# Side-chain choices in an antibody Fv against a DUF3127 domain-containing protein

The starting design was an antibody Fv set against the helices and strands of a DUF3127 domain-containing protein. All structures and binding outcomes here were predicted by a model, and none was measured in an experiment.

Target sequence: MSLEMKGKLVKVLDLQSGTSKAGKQWVKQSFVIDTGGQYNSELCFNLFGQDKVDLLRDVTIGDEVTVLFNLSSREYKGNYYTSADAWKFKQSKEEKLDSFDNAFGDESPF

Starting design: VH: EVQLQQSGAELVKPGASVKLSCTASGFTITEYSMHWVKQRPEQGLEWIGRINLEYGIIRYDPKFQGKATITADTSSNSAYLQVSSLTSEDTAVYYCARSRKYSRIMNYWGQGTSVTVSS VL: DIQMTQTTSSLSASLGDRVTISCRASQDIVKVLNWYQQKPDGTVKLLIYYTNFLQSGVPSRFSGSGSGTDYSLTISNLEQEDVATYFCQQILQFPLTFGGGTKLEIK

The predicted pose of the binder on its target:
């Protein structure tokens, strides 16, 4: 299922890390976008694992981004709790152009 | 085994340009990002920029826009740094380093290339 | 740009000492910070990434901590091979800036 949400990156939360009981290292980082809606316009997304957290390194606070994510819910004592787990970013046209406009090499689309 | 082999020392005149190379073995540069770092004598490290070859995206520290040019050649598995309009301020050791595509964790470094700009 | 400051430029200590090297960011970097070691011969190695993850092959006497703007590297049993200059680097946003370095010597 491919869900997308567009917004401005406004906050990056502290990176979390640890070692599981099985001895595997894990990393998680959450971030917040502002969708520009009238009420409660901020959405928090989670990135689980090194590969996903690494994706956030290509965006900067203030960037307009499109977040691709999955939704899931877990029941606990009769209540359902929903998570939005990001797995990819599409950058805005302006942000992508800025990246390529500053390049001097021919590999840049500009 | 992962290695980054950099080109040899350069003695160059003011106003000229120099092109430094960094050849990777044990990995393919298109699967990683390649970074360049400058260190003037008795000074700290300065990040110059990075190339991500998956999308051809190059990022520079604004201080190095127009001064430094990062390129790559996938057929030779090499990254390059060109430094133009050389002055004494460009006398430095230049390092290449790799990171996973987006992680920015520079986990392997080349040995460095000394560039001396002489009067 | 995020500035990284290592106010101690050089540090002398004895073998077996516990040494702490500090690094301050000009803004919250949410623990997205690395530490590097540069040996006297110029060789540079990653020690610690994401504040407190030890890079493979790095002795466990190295550790990192911090949050917000304040970070530190600790060497808990100083050995002769630890003579080096230590740099912090934020990798949260471009440009990926380094601290000025702290040179560690054995007295």
């Amino acid at each position: 299922m491919s869900l997308e949400m567009k917004g401005k990156l406004v906050k990056v939360l502290d990176l979390q890390s640890g070692t599981s009981k099985a001895g595997k290292q894990w990393v998680k980082q959450s971030f917040v976008i502002d969708t520009g809606g009238q009420y409660n316009s901020e959405l928090c997304f989670n990135l689980f694992g090194q590969d996903k957290v690494d994706l956030l390194r290509d965006v900067t606070i203030g960037d307009e981004v499109t977040v691709l994510f999955n939704l899931s819910s877990r029941e606990y004592k009769g209540n359902y709790y929903t998570s939005a787990d990001a797995w990819k970013f599409k950058q805005s046209k302006e942000e992508k152009l800025d990246s390529f406009d500053n390049a001097f090499g021919d590999e840049s689309p500009f | 085994e992962v290695q980054l082999q950099q080109s040899g020392a350069e003695l160059v005149k003011p106003g000229a340009s120099v092109k430094l190379s960094c050849t990777a073995s044990g990995f393919t540069i298109t699967e990683y990002s390649m970074h360049w770092v400058k260190q003037r004598p008795e000074q700290g490290l300065e990040w110059i920029g990075r190339i991500n070859l998956e999308y051809g995206i190059i990022r520079y520290d604004p201080k190095f826009q127009g001064k430094a040019t990062i390129t790559a050649d996938t057929s030779s598995n090499s990254a390059y740094l060109q430094v133009s309009s050389l002055t004494s301020e460009d006398t430095a050791v230049y390092y290449c380093a790799r990171s996973r595509k987006y992680s920015r964790i520079m986990n392997y470094w080349g040995q460095g290339t000394s560039v001396t700009v002489s009067s | 740009d995020i500035q990284m400051t290592q106010t101690t430029s050089s540090l002398s200590a004895s073998l077996g000492d516990r040494v702490t090297i500090s690094c301050r960011a000009s803004q919250d970097i949410v623990k997205v910070l690395n530490w590097y070691q540069q040996k006297p011969d110029g060789t540079v190695k990653l020690l610690i990434y994401y504040t407190n993850f030890l890079q493979s092959g790095v002795p466990s006497r190295f550790s990192g901590s911090g949050s917000g703007t304040d970070y530190s590297l600790t060497i808990s049993n100083l050995e002769q091979e630890d003579v080096a200059t230590y740099f912090c680097q934020q990798i949260l946003q471009f440009p990926l800036t380094f601290g000025g370095g702290t040179k560690l010597e054995i007295k």

Binder residues carry H: (heavy chain) or L: (light chain), target residues have no prefix, and numbering is sequential along each chain.

The heavy chain faced an acidic helical surface. H:Arg100 formed salt bridges with Asp51 and Asp54, and H:Arg50 with Asp58. H:Tyr102 rested against Asp54 and Leu55, and H:Arg104 against Arg57. The light chain reached across to the strands, with L:Val30 against Val12 and Leu13, L:Tyr50 against Leu15 and Val53, and L:Phe53 against Ser17 and Gln25.

## 1. H:Tyr102Asp

With H:Tyr102Asp, the binder was predicted to grip the target worse. The CDR-H3 tyrosine had covered Asp54 and Leu55, and without it the model could not place the binder reliably. Aspartate probably offered too little nonpolar surface for Leu55 and brought negative charge to an acidic helix.

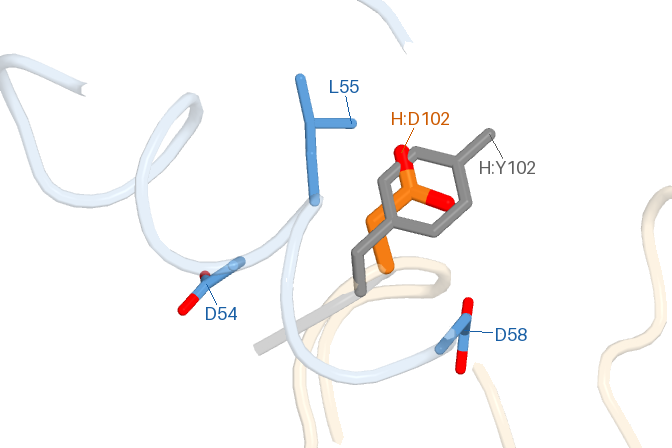
H:Tyr102Asp near Asp54, Leu55 and Asp58, with the old side chain gray, the new one orange and target residues blue. Throughout, dashed lines are the polar contacts of just the one model drawn; some don't hold up in repeat predictions, and the text doesn't count them.

## 2. L:Phe53Leu

Predicted affinity for the L:Phe53Leu variant went up. In CDR-L2, leucine kept the contacts with Ser17 and Gln25 and added Gly18. The binder resettled, gaining hydrogen bonds from L:Tyr49 and the L:Leu54 backbone to Gln25, and from L:Asn52 to Ser17. The smaller side chain may have let the loop fit the strands more closely. This became the best design so far.

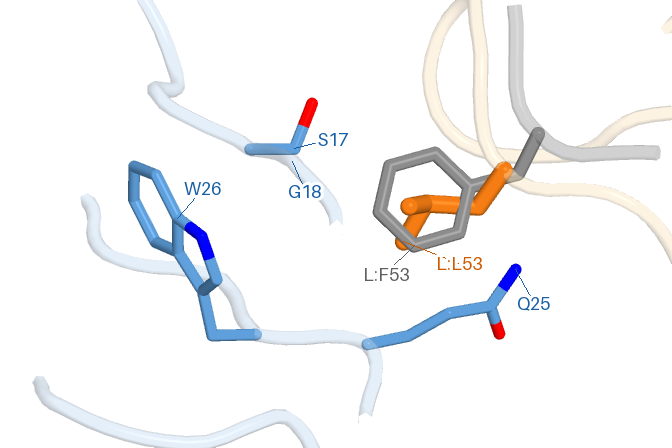
L:Phe53Leu beside Ser17, Gly18, Gln25 and Trp26.

## 3. H:Ser103Glu

In the model, H:Ser103Glu seemed to hurt badly. The CDR-H3 serine had only grazed Asp54, and the variant gave no dependable binding arrangement. A longer, negative side chain plausibly met both crowding and repulsion there. Serine stayed.

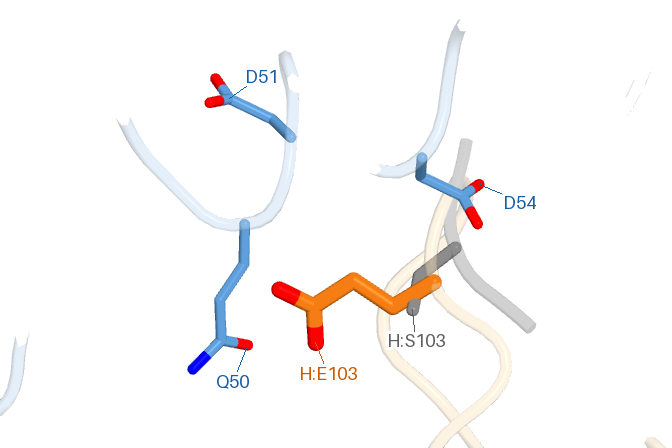
H:Ser103Glu near Gln50, Asp51 and Asp54.

## 4. H:Tyr55Leu and L:Leu92Ile

Our model estimated that H:Tyr55Leu with L:Leu92Ile left binding about the same. Neither residue at H:55 in CDR-H2 engaged the target consistently, and both at L:92 in CDR-L3 merely brushed Arg57. Although the binder moved, the pair was not kept.

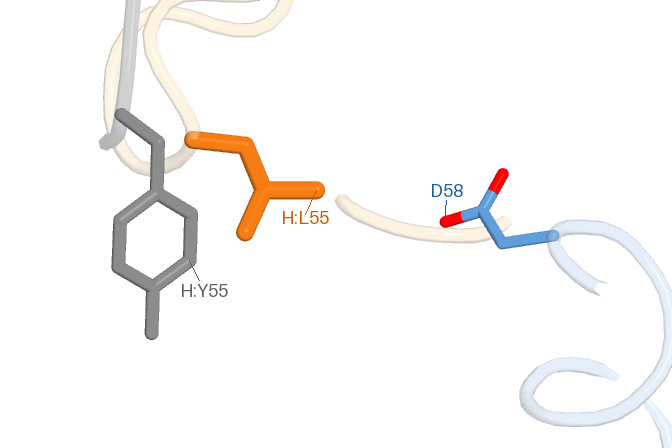
H:Tyr55Leu near Asp58, with the old binder overlaid on the new pose.

## 5. L:Leu92Asn

From what the model said, L:Leu92Asn likely had little effect on binding. Asparagine skimmed Arg57 as leucine had, while L:Val30 lost a contact with Asp14. So marginal a position apparently tolerated a polar side chain. Leucine remained.

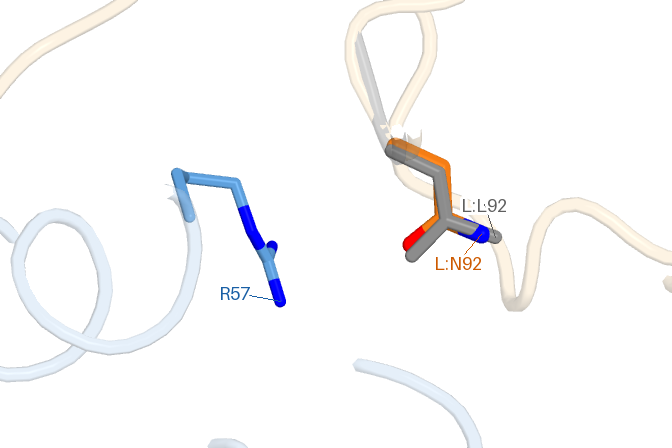
L:Leu92Asn near Arg57, with the old binder overlaid on the new pose.

## 6. H:Arg50Lys and H:Ile57Val

With H:Arg50Lys and H:Ile57Val in CDR-H2, the binder was predicted to grip about as well. Lysine did not maintain the salt bridge to Asp58, and H:Arg100 left Gln50 as the binder repositioned. Valine reached Glu107, whereas isoleucine by then had no consistent partner. Gains and losses may have cancelled, but the two effects could not be separated. Neither substitution was retained.

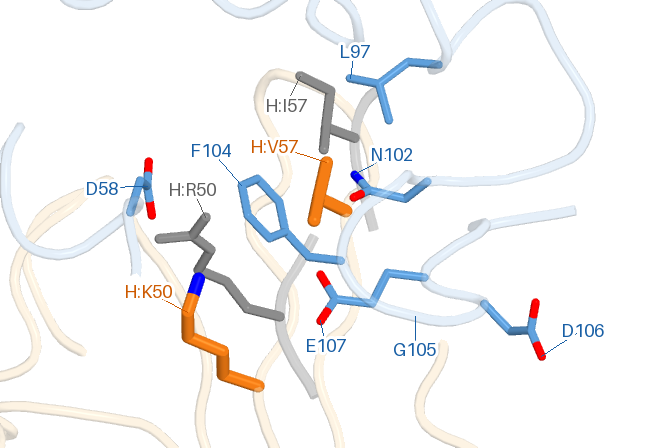
H:Arg50Lys and H:Ile57Val with Asp58, Phe104, Asp106 and Glu107.

## 7. H:Arg59Pro

Predicted affinity for the H:Arg59Pro variant stayed about level. Proline gave up only a faint contact between CDR-H2 and Asp106. In the adjusted complex, H:Tyr55 gained a hydrogen bond to Asp58 and L:Val30 lost touch with Asp14. Arginine was kept.

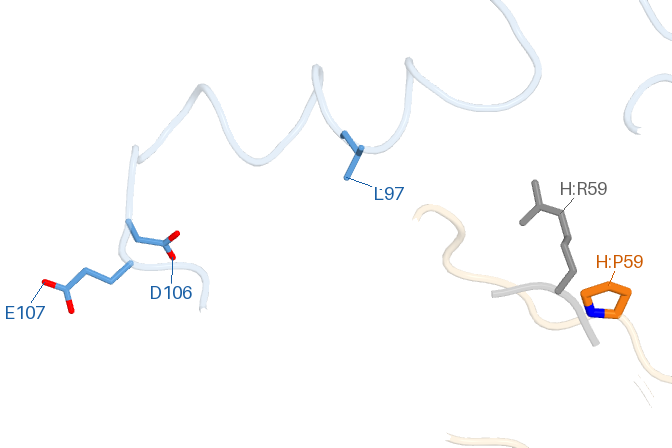
H:Arg59Pro near Leu97, Asp106 and Glu107.

## 8. L:Asn52Ile and L:Pro95Thr

Together, L:Asn52Ile and L:Pro95Thr seemed to help predicted binding. In CDR-L2, isoleucine replaced a hydrogen bond to Ser17 with close packing, while L:95 in CDR-L3 had no regular partner before or after. As the binder moved, H:Ser103 settled against Asp54, H:Arg104 formed a salt bridge with Asp58, and L:Ile91 met Arg57. Either substitution could have driven this, and both were carried forward.

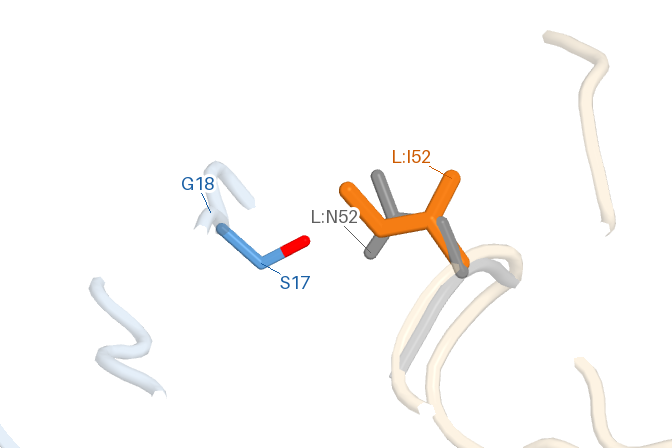
L:Asn52Ile beside Ser17 and Gly18.

## 9. L:Leu54Thr

Our model estimated that L:Leu54Thr hardly changed binding. This CDR-L2 position lost its backbone hydrogen bond to Gln25. The binder's slide also let L:Tyr49 bond to Gln50 and L:Tyr50 lean on Arg57, perhaps compensating. The substitution was dropped.

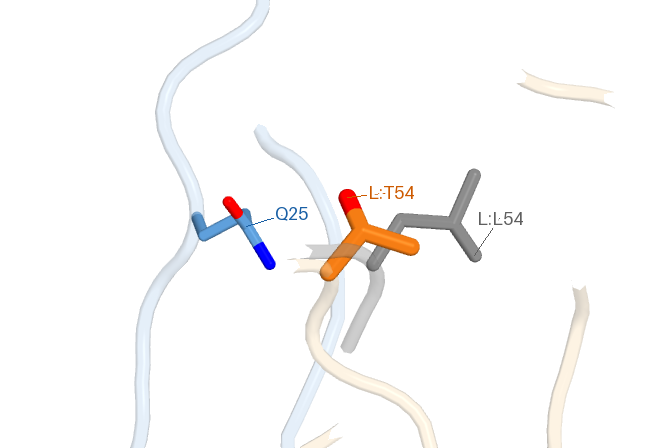
L:Leu54Thr beside Gln25.

## 10. L:Val32Pro

From what the model said, L:Val32Pro likely diminished binding severely. The CDR-L1 valine had lain against Arg57, and with proline no trustworthy complex emerged. Proline restricts the backbone and lacks an amide hydrogen, so it may have distorted the loop. Valine stayed.

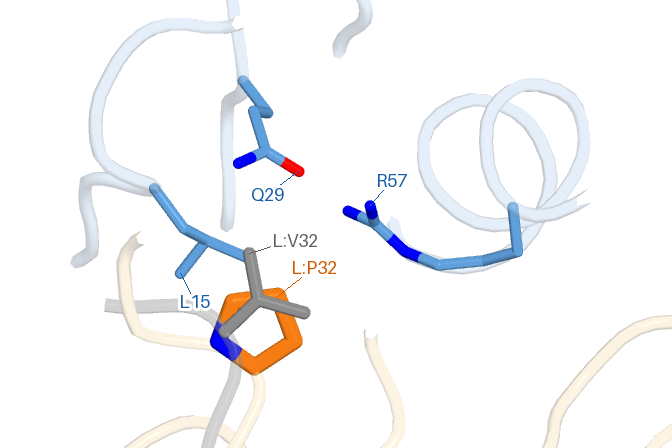
L:Val32Pro near Leu15, Gln29 and Arg57.

## 11. H:Arg104Tyr

With H:Arg104Tyr, the binder was predicted to grip the target far better. The CDR-H3 arginine had bonded to the Arg57 backbone and formed a salt bridge with Asp58. Tyrosine lay against both residues and hydrogen-bonded to Asp58. A neutral ring probably suited this oppositely charged pair, offering a broad surface without repelling Arg57.

The binder reseated, adding hydrogen bonds from H:Ser103 to Asp54 and from L:Tyr50 to Arg57. It gave up the H:Arg100 salt bridge to Asp54 and the L:Lys31 contacts with Asp14 and Leu15. This became the best design so far.

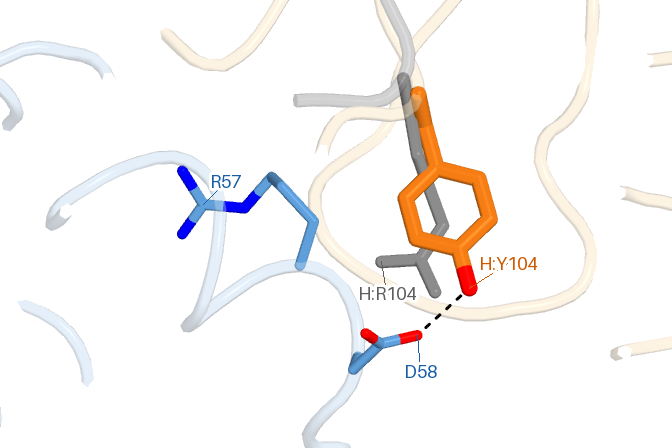
H:Arg104Tyr beside Arg57 and Asp58, with the old binder overlaid on the new pose.

## 12. L:Leu92Phe

Predicted affinity for the L:Leu92Phe variant was essentially unchanged. Leucine now touched Val12, and the larger ring also reached Ile61. Nearby, L:Gln93 bonded to the Ile61 backbone, among other gains, but the L:Leu54 bond to Gln25 disappeared. Extra contact brought no clear benefit, and leucine remained.

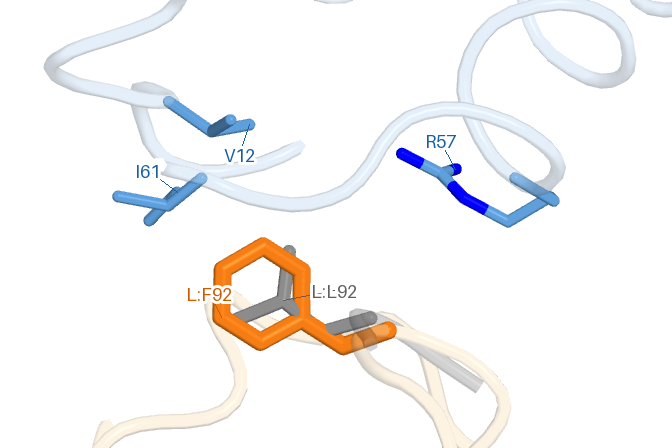
L:Leu92Phe near Val12, Arg57 and Ile61.

## 13. H:Arg50Tyr

The H:Arg50Tyr change seemed to hurt predicted binding greatly. Tyrosine scarcely reached Asp58, arginine's salt-bridge partner. The displaced binder regained some contacts, including H:Arg100 with Asp54, but lost the packing of H:Tyr104 against Asp58 and the hydrogen bonds from H:Ser103 to Asp54 and L:Tyr50 to Arg57.

The earlier lysine variant had lost the same salt bridge without penalty, though in a different background and with a second substitution. The damage here may therefore have come from lost charge or ring bulk unsettling neighbouring contacts. Arginine stayed.

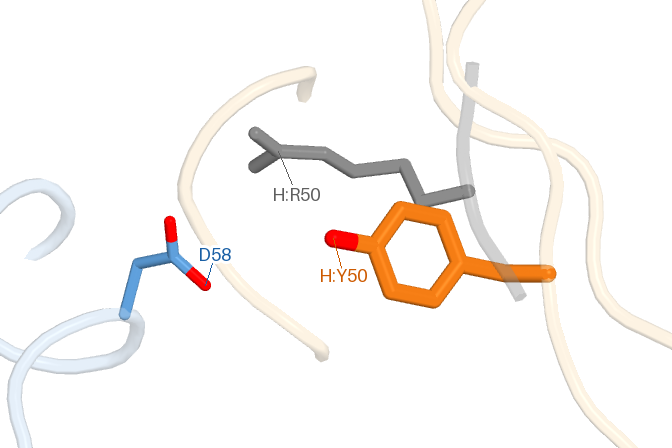
H:Arg50Tyr beside Asp58.

## 14. H:Ile51Gln

Our model estimated that H:Ile51Gln made little difference to binding. Neither side chain at this CDR-H2 position held onto the target. A change in seating brought L:Tyr49 to Gln50 and L:Tyr50 against Arg57 without evident gain, so isoleucine was kept.

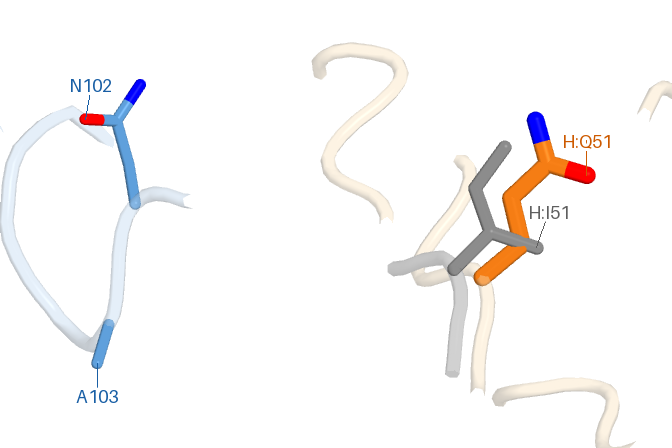
H:Ile51Gln with Asn102 and Ala103.

## 15. H:Ser103Tyr

From what the model said, H:Ser103Tyr likely diminished binding sharply. Serine had nestled against Asp54 and hydrogen-bonded to it. Tyrosine touched Asp51 and Asp54 but bonded to the Asp51 backbone instead, and L:Leu54 lost its bond to Gln25. Together with the glutamate result, this suggested that the site needed a small side chain. Serine was retained.

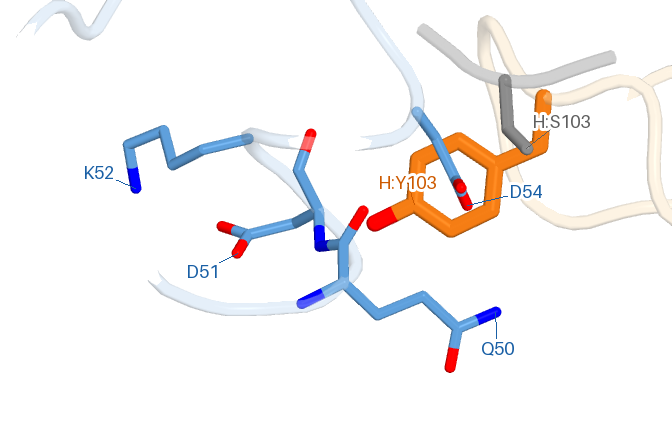
H:Ser103Tyr among Gln50, Asp51, Lys52 and Asp54.

## 16. H:Tyr102Phe

With H:Tyr102Phe, the binder was predicted to grip about the same. Both rings covered Leu55. Set beside the aspartate variant, this implied that the ring mattered and the hydroxyl was dispensable. Tyrosine stayed.

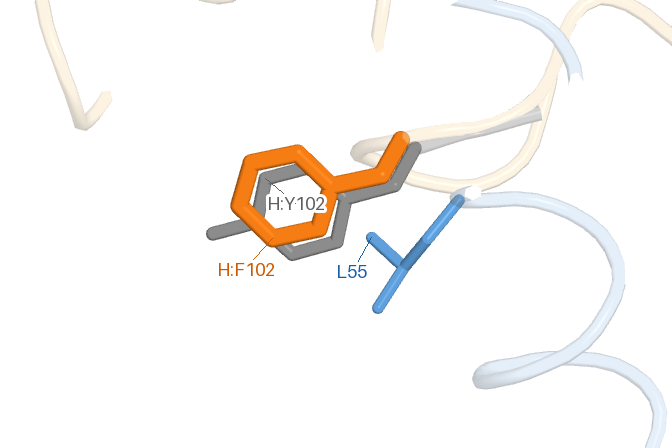
H:Tyr102Phe beside Leu55.

## 17. L:Phe94Tyr

Predicted affinity for the L:Phe94Tyr variant held roughly steady. This CDR-L3 ring exchanged glancing contacts with Arg57 and Asp58 for an equally light one with Thr60. The added hydroxyl found no firm partner, and the substitution was not adopted.

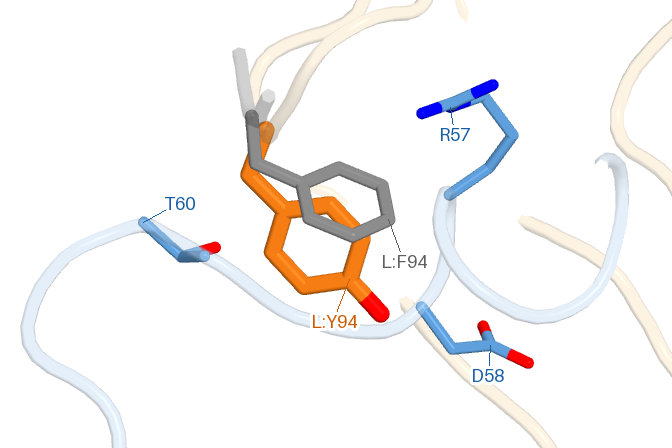
L:Phe94Tyr near Arg57, Asp58 and Thr60.

## What the predictions favored against this target

The best design overall carried L:Phe53Leu, L:Asn52Ile, L:Pro95Thr and H:Arg104Tyr. It had a confidently modelled interface and was predicted to bind far better than the start.

Final design: VH: EVQLQQSGAELVKPGASVKLSCTASGFTITEYSMHWVKQRPEQGLEWIGRINLEYGIIRYDPKFQGKATITADTSSNSAYLQVSSLTSEDTAVYYCARSRKYSYIMNYWGQGTSVTVSS VL: DIQMTQTTSSLSASLGDRVTISCRASQDIVKVLNWYQQKPDGTVKLLIYYTILLQSGVPSRFSGSGSGTDYSLTISNLEQEDVATYFCQQILQFTLTFGGGTKLEIK

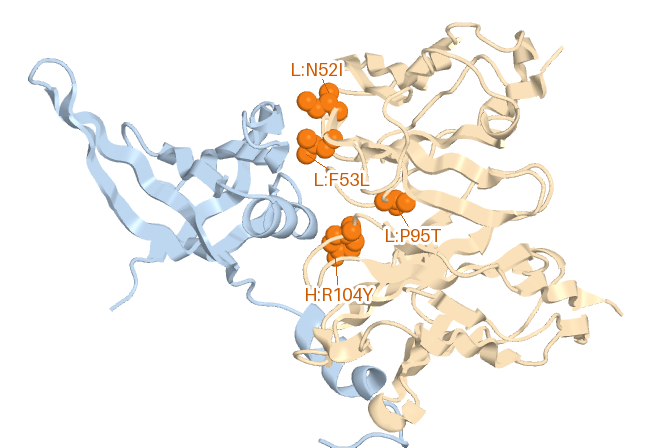
The final complex, with the target pale blue, the binder pale orange and side chains that differ from the start as orange spheres.

Along the helical surface from Asp51 to Asp58, the predictions favored an aromatic ring at H:102 over Leu55, a small serine at H:103 bonded to Asp54, and tyrosine at H:104 across Arg57 and Asp58. Arginines flanked these, with H:Arg100 at Asp51 and both H:Arg50 and H:Arg59 at Asp58. L:Val32, L:Tyr50 and L:Ile91 also met Arg57.

On the strands, the predictions favored aliphatic side chains in CDR-L2: leucine at L:53 against Ser17 and Gln25, and isoleucine at L:52, although that was introduced only alongside L:Pro95Thr. L:Val30 held the stretch from Val12 to Leu15 throughout the retained designs' start and finish, but was never varied. The substitutions tried at H:51, L:54, L:92 and L:94 made little predicted difference.

The predictions argued against acidic residues at H:102 or H:103, a bulky ring at H:103 or H:50, and proline at L:32. They favored side chains matched to the local size and charge of the target over simply adding contacts.